# An Antibody Fv Against a DNA-Binding Response Regulator

The target is a DNA-binding response regulator from a Verrucomicrobiota bacterium.

Target sequence: MCAQAMKAGAVDFLPKPVRSKKLFDCVERALTRSTEQRRHAAEKNTARRLLDLITPREFEVMQLLITGMLNKQVGGALGITEKTVKCHRGHLMQKLGVTSVAELIGLVRKAQVPPPVRSPTKVA

Starting binder, heavy chain (HC) and light chain (LC), each numbered sequentially: VH: EVKLEESGAELVRPGASVTLSCAASGYTFTSFEIHWVKQPPVGGLEWIGTLDPENGDTAYNQNFKGRATLTADKSSSTAYMELRSLTSEDSAVYYCTRIRIYFRGGYFVEVPLYWGQGTSVTVSS VL: DIQMTQSPSSLSASLGGKVTITCQSSQDLRKFLGWYQHKPGKGPRLLIHYTSNLQPDIPSRFSGSGSGRDYSFSISNLEPEDTATYYCLQNYSDSWTFGAGTKLELK

Modelled complex:
């Protein structure tokens, strides 16, 4: 009964006559799901607000770091020195409030930002 | 540099209202919530509430619901707190503070980090 | 609302010594707890976020630990400038709560 109400996309009031316990259980589950949906939306919004604080170059560095590239490889891909990559990496991590690439990956997942596209057929 | 500049000291009569301001600079005003905190002359710090300057969303400590109103003006990057029906127990220093956000243990952790200098409110009985 | 019980309410300690302050909450905070130092005439200063993460400019003689409902904060090698009031803050719920504070005085 609660599953059908949730599929309809609304918190539903059960038709009468419904036992008191069944009504209370259904309302409790609907309220719990609504709270979880708001929390996930708030986390996505927070992550996206933070990502708006980094510069376009820092965003490019971030996108490569989350694929597992080392600082040298990021530098090579962007045409900048490893020293410059470390500077952008330090700035973006400070702005995003993370201390590791693992945390950075987690934050980016919360933002639901698509991963960088790679095309092996375009290597030539 | 993040900077929060609060309005000057207030001397008000019981029953009146006061509006305090918190002018923000050094960052994008709409990116972070502003919180307000009370420091009474006796006793500890008390959280009053928070405002999201982007959309105007607020949350309040139960002790202040109905008496405090938090607002913001995006064009001047200024947050405001109106406190109504003042009594001598409202005599205190009031701080605005901007959060810092960390990502720890898979969660966003929002903490007050940047503080204004405080506004002293004296309610003469 | 989450209730916070901070102990002790006041403390005297010797220079070079160590103190420990505790906070207990009415429910699991999942480590969403910070520690603040507050001196007269200044705004509160964040020392530690998320139970144990020391702010960059805070000396390592400050530390925090805990989980669930029970959290501790310690200062070792006490210095004169550590005279202040210390607060925990739970930032887990939508309505935040400070502990009542601990006033630390050096002998």

Every structure here is predicted, and every binding outcome is derived from scores on those predicted interfaces, so nothing below has been measured.

## The CDR-H3 loop of HC

The first design makes two neighboring replacements in CDR-H3, HC Ile101 to Thr and HC Tyr102 to Leu. In the starting binder, which serves as the baseline, Ile101 rests against target Thr46 and Leu50 on a helix, while Tyr102 only grazes target Gly97 in a loop. The pair is strongly disfavored by the calculation, and the baseline stands. Neither new side chain is placed reliably, so there are no new contacts to read. One plausible factor is that Thr is more polar than Ile and suits the greasy Leu50 less well.

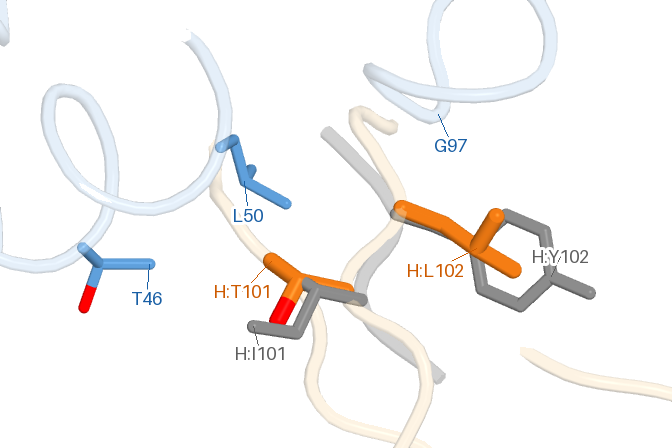
HC Ile101 to Thr and Tyr102 to Leu, laid onto the earlier design's pose, with old side chains in gray, new ones in orange and target Thr46, Leu50 and Gly97 in blue. Only one of the repeated predictions is pictured each time, with dashes for its possible hydrogen bonds; the discussion ignores those that don't recur across predictions.

The next design changes three residues in a row: HC Phe103 to Leu, HC Arg104 to Gln and HC Gly105 to Tyr. Phe103 shares a backbone-to-backbone hydrogen bond with target Gly97 and packs against Val98, Glu103, Gly106, Leu107 and Lys110. Arg104 forms a salt bridge with target Glu103 and a side-chain hydrogen bond to the backbone of Gly97; Gly105 makes only slight contact with Glu103. Predicted binding is far weaker, and the baseline is unchanged. The model gives no dependable position for the new residues. Gln carries no charge to pair with Glu103, which may be part of the loss, though the three replacements cannot be separated.

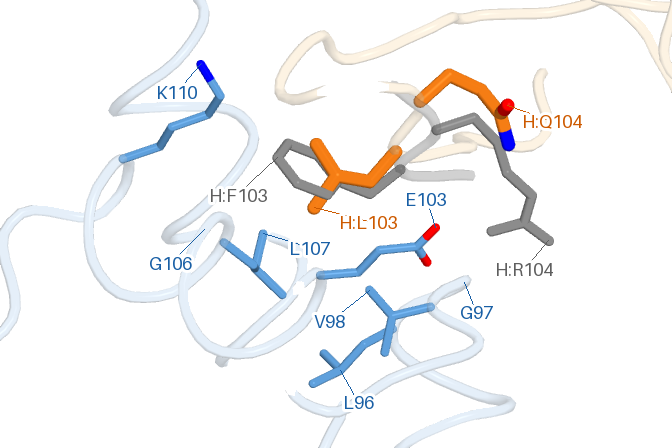
HC Phe103 to Leu and Arg104 to Gln, near target Leu96, Gly97, Val98, Glu103, Gly106, Leu107 and Lys110.

Two replacements further apart come next, HC Arg100 to Gln and HC Phe108 to Tyr. The Arg100 side chain hydrogen-bonds to the backbone of target Gln94. Phe108 packs against a broad patch made of target Glu43, Thr46, Ala47, Leu50, Leu107 and Lys110. This design scores far below the baseline, which is kept. Again the interface is not predicted with confidence. The hydroxyl that Tyr adds may sit poorly in a largely greasy patch, but the loss of Arg100 could matter as much.

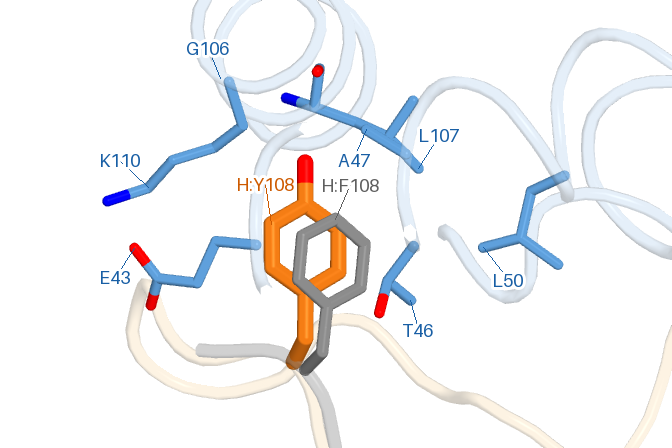
HC Phe108 to Tyr, laid onto the earlier design's pose, beside target Glu43, Thr46, Ala47, Leu50, Gly106, Leu107 and Lys110.

## CDR-H2 and the target's Arg49

Here a single replacement is made in CDR-H2: HC Glu54 to Lys. Glu54 makes only glancing contact with target Arg49, a helix residue. The replacement is favored by the calculation, and Lys54 joins the baseline. The new side chain lies along Arg49, even though the two carry the same charge. On charge alone the opposite result would seem natural, so the listed contacts do not really explain the gain.

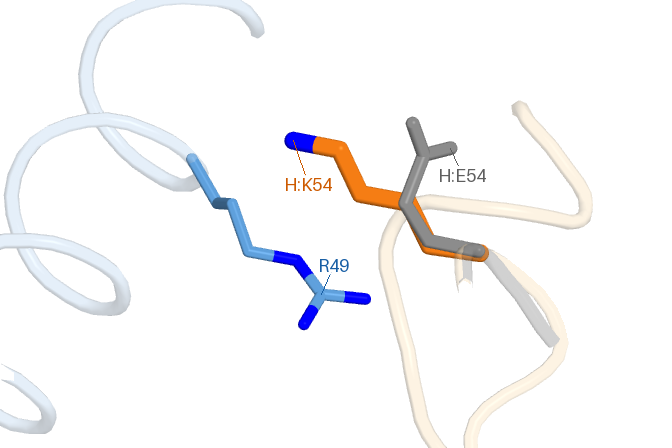
HC Glu54 to Lys in CDR-H2, next to target Arg49.

## CDR-H1 alongside CDR-H3

The next design replaces three aromatic residues: HC Phe32 to Arg in CDR-H1, with HC Phe103 to Met and HC Phe108 to Gln in CDR-H3. In the current baseline Phe32 packs against target Leu53, Phe103 holds its place at Gly97 and the residues around it, and Phe108 covers the patch from Glu43 to Lys110. Together the three are expected to hurt binding badly, so the baseline remains. No reliable pose emerges. Placing charged or polar groups where Phe32 and Phe108 met leucines is a likely cost, although Met103 may contribute too.

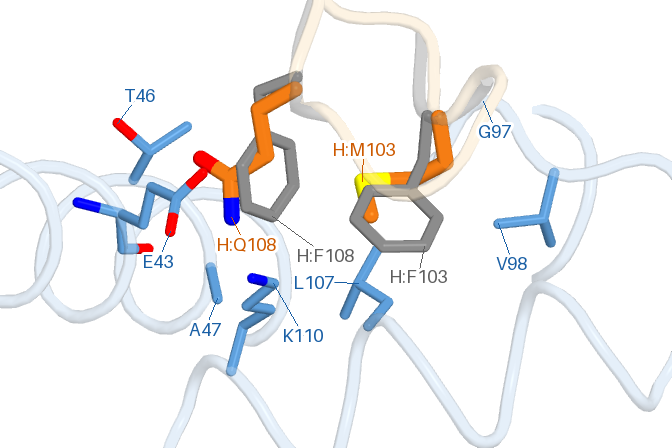
HC Phe108 to Gln and Phe103 to Met, laid onto the earlier design's pose, with target Glu43, Thr46, Ala47, Gly97, Val98, Leu107 and Lys110.

HC Ser31 to Asp in CDR-H1 is now paired with HC Phe108 to Ile. Ser31 lightly touches target Arg49 and Leu53, and Phe108 has the broad contacts already described. The design scores level with the baseline, which is not replaced. Asp31 settles against Leu53. Ile108 keeps Glu43, Thr46 and Ala47, gains a backbone hydrogen bond to Glu43, and gives up Leu50, Leu107 and Lys110. Elsewhere HC Gly106 gains a backbone hydrogen bond to Lys110, while Lys54 no longer packs on Arg49. Ile is still a greasy side chain, which may be why the patch tolerates it.

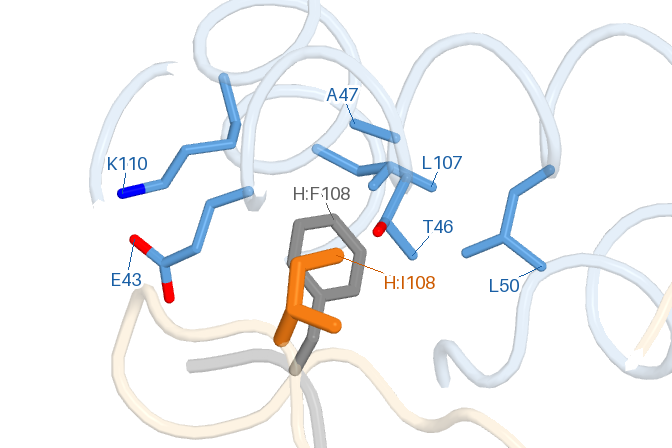
HC Phe108 to Ile, facing target Glu43, Thr46, Ala47, Leu50, Leu107 and Lys110.

Another triple follows: HC Ser31 to Lys, HC Arg100 to Ser and HC Arg104 to Leu. The old Ser31 contacts are slight, whereas Arg100 reaches the backbone of target Gln94 and Arg104 pairs with Glu103 and bonds to the backbone of Gly97. The calculation puts this design far below the baseline, and none of it is carried forward. The predicted placement is too uncertain to interpret. Leu cannot form a salt bridge with Glu103, a probable contributor that this design does not isolate.

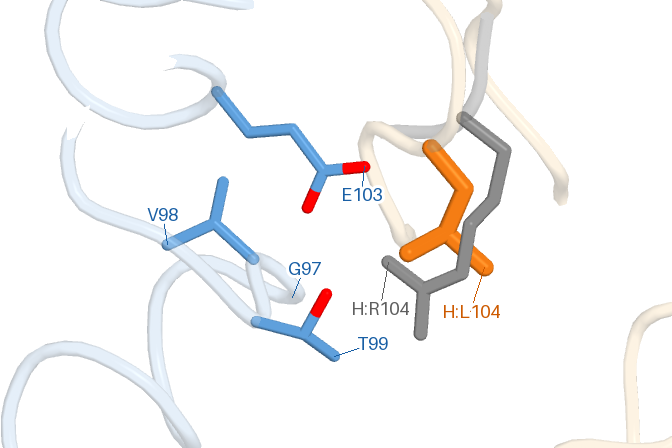
HC Arg104 to Leu, near target Gly97, Val98, Thr99 and Glu103.

## From CDR-H2 into CDR-H3

The next design joins HC Asp52 to Glu in CDR-H2 with HC Arg100 to Asp in CDR-H3. Asp52 forms a salt bridge with target Arg49, and Arg100 hydrogen-bonds to the backbone of Gln94. The combination is expected to reduce affinity greatly, leaving the baseline as it was. Neither residue has a trustworthy new position. Glu retains the charge of Asp, while Asp100 reverses that of Arg, so position 100 is the more obvious suspect, but only a suspect.

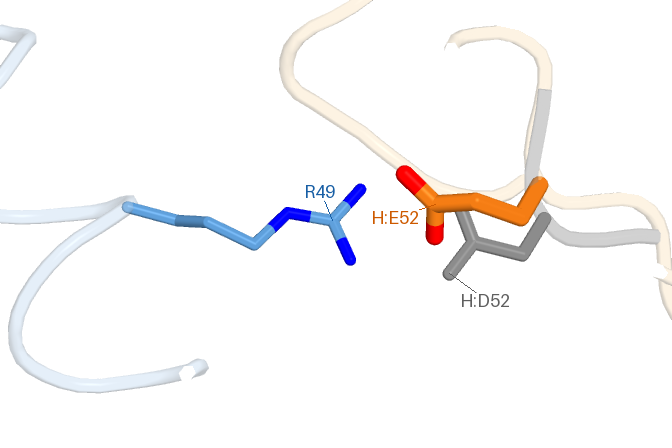
HC Asp52 to Glu, laid onto the earlier design's pose, beside target Arg49.

Three CDR-H3 replacements follow: HC Tyr102 to Trp, HC Phe103 to Glu and HC Gly106 to Arg. Tyr102 brushes target Gly97, Gly106 lightly meets Glu43 and Lys110, and Phe103 makes the extensive contacts seen before. Predicted binding is much weaker, and the baseline holds. The model cannot settle the new side chains. Glu at HC 103 swaps a greasy aromatic for a negative charge in a region that includes the target's own Glu103, a reasonable but unproven cause.

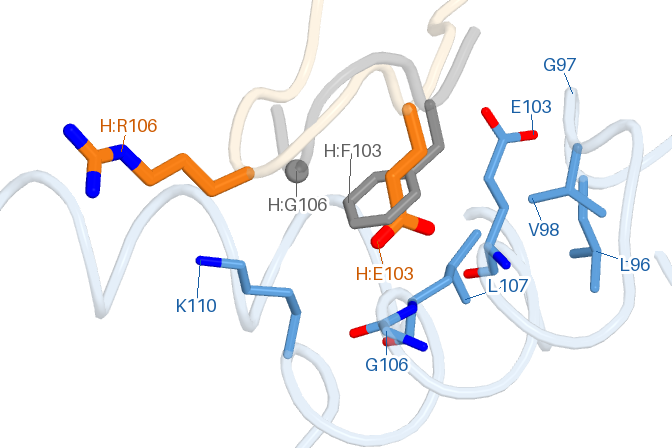
HC Phe103 to Glu and Gly106 to Arg, laid onto the earlier design's pose, with target Leu96, Gly97, Val98, Glu103, Gly106, Leu107 and Lys110.

HC Tyr102 to Phe is then tried alone, removing one hydroxyl from a residue that has only a slight contact with target Gly97. The calculation sees essentially no change, and Tyr102 is retained in the baseline. Phe102 touches Gly97 just as lightly, which suggests that the hydroxyl does little here.

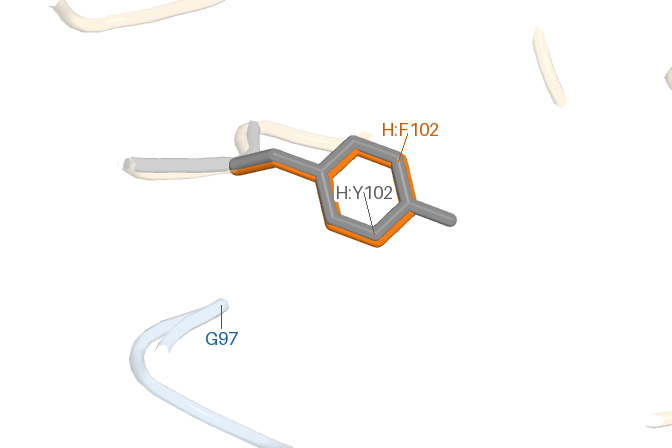
HC Tyr102 to Phe, next to target Gly97.

A further design combines HC Arg100 to Lys, HC Ile101 to Val and HC Glu110 to Pro. Arg100 bonds to the backbone of target Gln94, Ile101 packs on Thr46 and Leu50, and Glu110 makes a slight contact with Thr46. The result is about even with the baseline, which stays in place. Lys100 keeps the hydrogen bond to Gln94, Val101 keeps Leu50 but not Thr46, and Pro110 has no lasting contact. The likeness of Lys to Arg, and of Val to Ile, may account for the small effect.

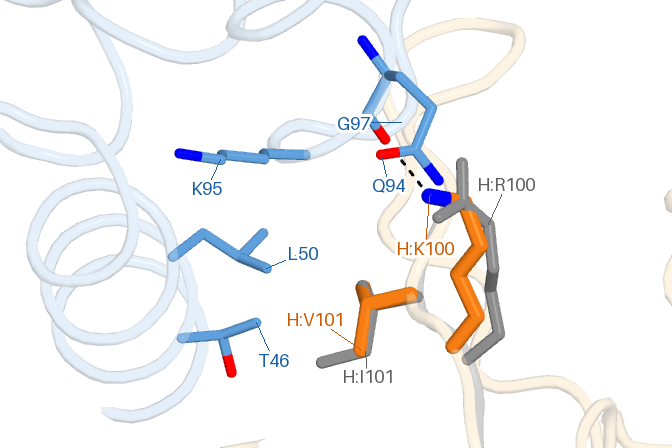
HC Ile101 to Val and Arg100 to Lys, near target Thr46, Leu50, Gln94, Lys95 and Gly97.

HC Ile101 to Val returns, this time with HC Tyr107 to Arg. Ile101 has its usual contacts with target Thr46 and Leu50, and Tyr107 only skims Glu43. This pair scores above the baseline, and both replacements are carried forward. Val101 still packs on Leu50. Arg107 forms a salt bridge with Glu43, although it also lies near the like-charged Arg39. The new charge pair is a plausible source of the gain, but the design does not separate it from Val101.

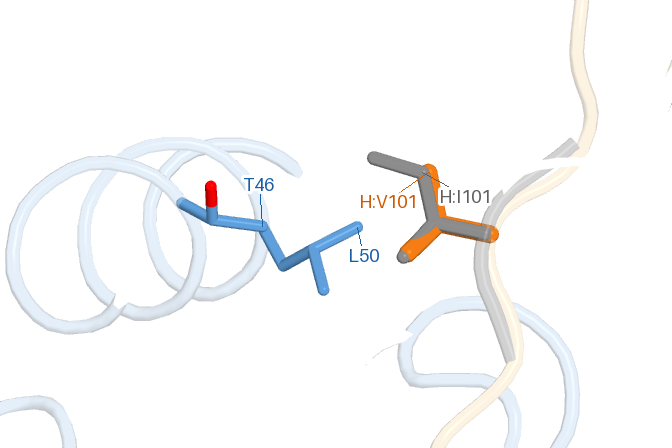
HC Ile101 to Val, against target Thr46 and Leu50.

Next, HC Tyr102 to Ser is combined with HC Phe103 to Lys. Tyr102 contributes its slight touch on target Gly97, and Phe103 its backbone bond to Gly97 and its wide packing. The calculation strongly disfavors the pair, so neither enters the baseline. Ser102 has no steady contact. Lys103 hydrogen-bonds to the backbones of Leu96 and Gly97, but the packing of Phe103 is gone, as are the bonds from Arg100 to Gln94 and from Arg104 to Gly97. Some contacts appear elsewhere: Lys54 pairs with target Asp52, Val101 packs on Thr46, and HC Glu110 bonds to Thr46. They evidently do not compensate, perhaps because a charged Lys cannot replace a greasy ring.

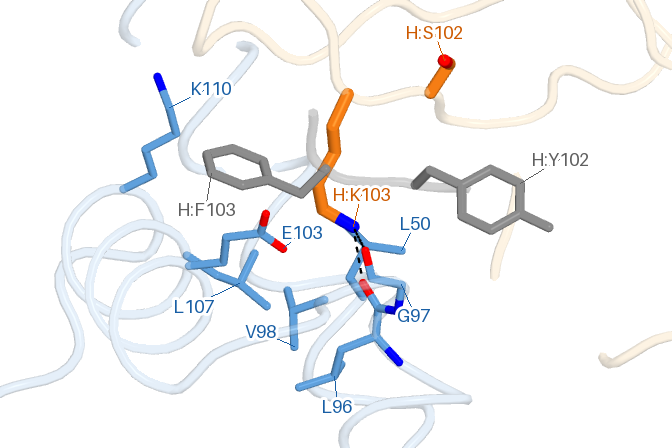
HC Phe103 to Lys and Tyr102 to Ser, with target Leu50, Leu96, Gly97, Val98, Glu103, Leu107 and Lys110.

## CDR-H3 and the light-chain loop CDR-L1

Both chains change in the next design: HC Arg100 to Lys, with LC Asp28 to Asn and LC Arg30 to His in CDR-L1. Arg100 bonds to the backbone of target Gln94, while the two LC residues have no steady contact. The trio is expected to enhance affinity, and all three replacements join the baseline. Lys100 preserves the Gln94 bond. LC Asn28 now lightly touches target Glu28, LC His30 does the same with Thr32 and Glu36, and LC Asn91 gains a backbone hydrogen bond to Arg39. Removing a negative charge near Glu28 may help, but no single replacement can claim the gain.

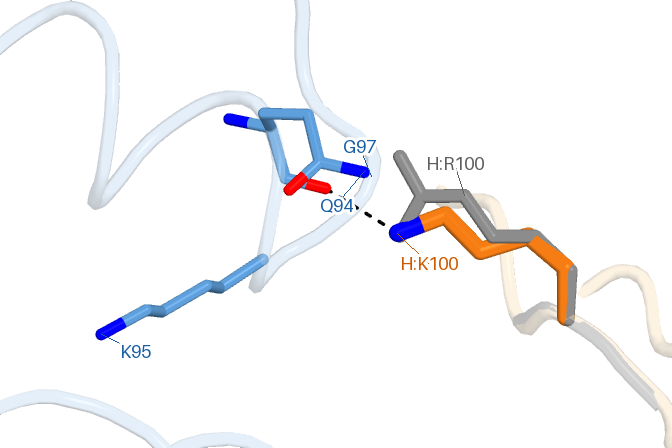
HC Arg100 to Lys, with the old binder laid onto the new pose, near target Gln94, Lys95 and Gly97.

HC Arg107 to Lys is tested alone. In the updated baseline, Arg107 pairs with target Glu36 rather than Glu43 and still sits near Arg39. The replacement scores below the baseline, so Arg107 stays. Lys107 finds no steady partner. Also missing are the backbone bond from HC Phe108 to Arg39, the packing of LC Phe32 on Arg39, and the salt bridge between LC Arg69 and target Glu28. Lys has the same charge, so charge alone does not secure this site; the larger head group of Arg may matter.

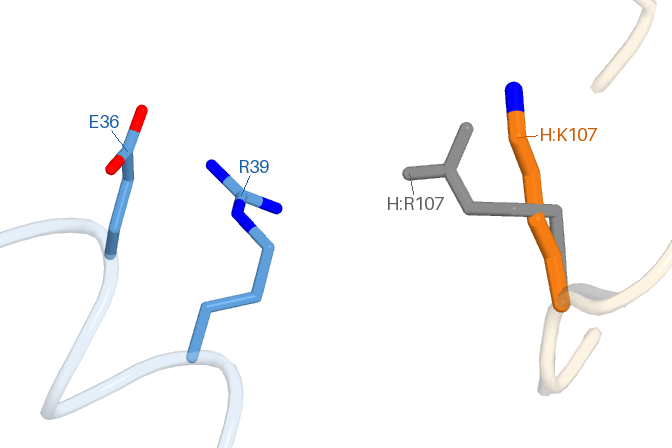
HC Arg107 to Lys, beside target Glu36 and Arg39.

## CDR-H2 at Asp52

One more single replacement turns HC Asp52 to Gln, removing the charge that forms a salt bridge with target Arg49. The calculation finds it about equal to the baseline, and Asp52 is kept. Gln52 makes no steady contact. The backbone bond from HC Thr30 to Arg49 and the contacts of Lys54 with Arg49 vanish as well. So many losses with so little effect are not explained by the contacts.

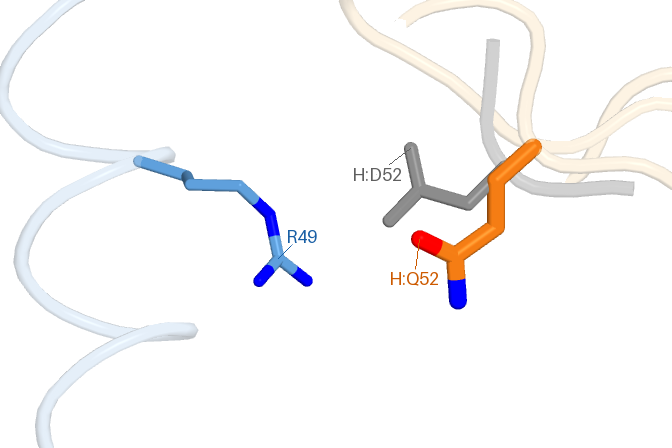
HC Asp52 to Gln, near target Arg49.

The overall best is therefore the baseline that holds HC Glu54 to Lys, Ile101 to Val, Tyr107 to Arg and Arg100 to Lys, with LC Asp28 to Asn and Arg30 to His. Its predicted binding is far stronger than that of the starting binder.

Final binder, HC and LC: VH: EVKLEESGAELVRPGASVTLSCAASGYTFTSFEIHWVKQPPVGGLEWIGTLDPKNGDTAYNQNFKGRATLTADKSSSTAYMELRSLTSEDSAVYYCTRIKVYFRGGRFVEVPLYWGQGTSVTVSS VL: DIQMTQSPSSLSASLGGKVTITCQSSQNLHKFLGWYQHKPGKGPRLLIHYTSNLQPDIPSRFSGSGSGRDYSFSISNLEPEDTATYYCLQNYSDSWTFGAGTKLELK

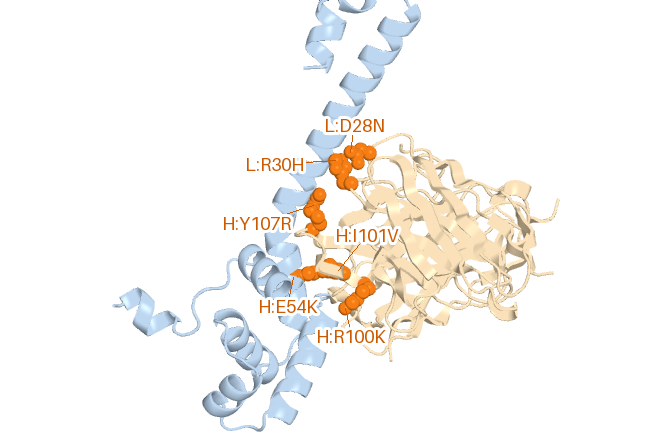
The whole final complex, with the target in pale blue, the binder in pale orange and the side chains that differ from the start as orange spheres.

## What this target wants from a binder

The predictions favor a CDR-H3 centered on HC Phe103, which packs around target Val98 and Leu107. Leu, Met, Glu and Lys all appear there in heavily disfavored designs, though always with other replacements. HC 108 calls for a greasy side chain: Phe is kept and Ile appears tolerable, while Tyr and Gln occur only in poor combinations. HC 101 likewise accepts Ile or Val, with Thr doubtful.

Charge matters beside these residues. Arg at HC 104 can answer target Glu103, and both designs that remove it fare badly. At HC 100, Arg or Lys can reach the backbone of Gln94; Gln, Ser and Asp are best avoided, with the same caution about combinations. At HC 107, Arg is preferred over Lys, the clearest comparison of the set because it was made alone.

Around target Arg49, Lys at HC 54 is favored for reasons the contacts leave open, and the Asp52 salt bridge seems dispensable. At HC 102, losing the hydroxyl costs little. On LC, Asn28 and His30 belong to a favored trio but remain untested singly. Overall, the predictions favor keeping the greasy core of CDR-H3 intact and placing positive charges where target Glu36, Glu43 or Glu103 can meet them.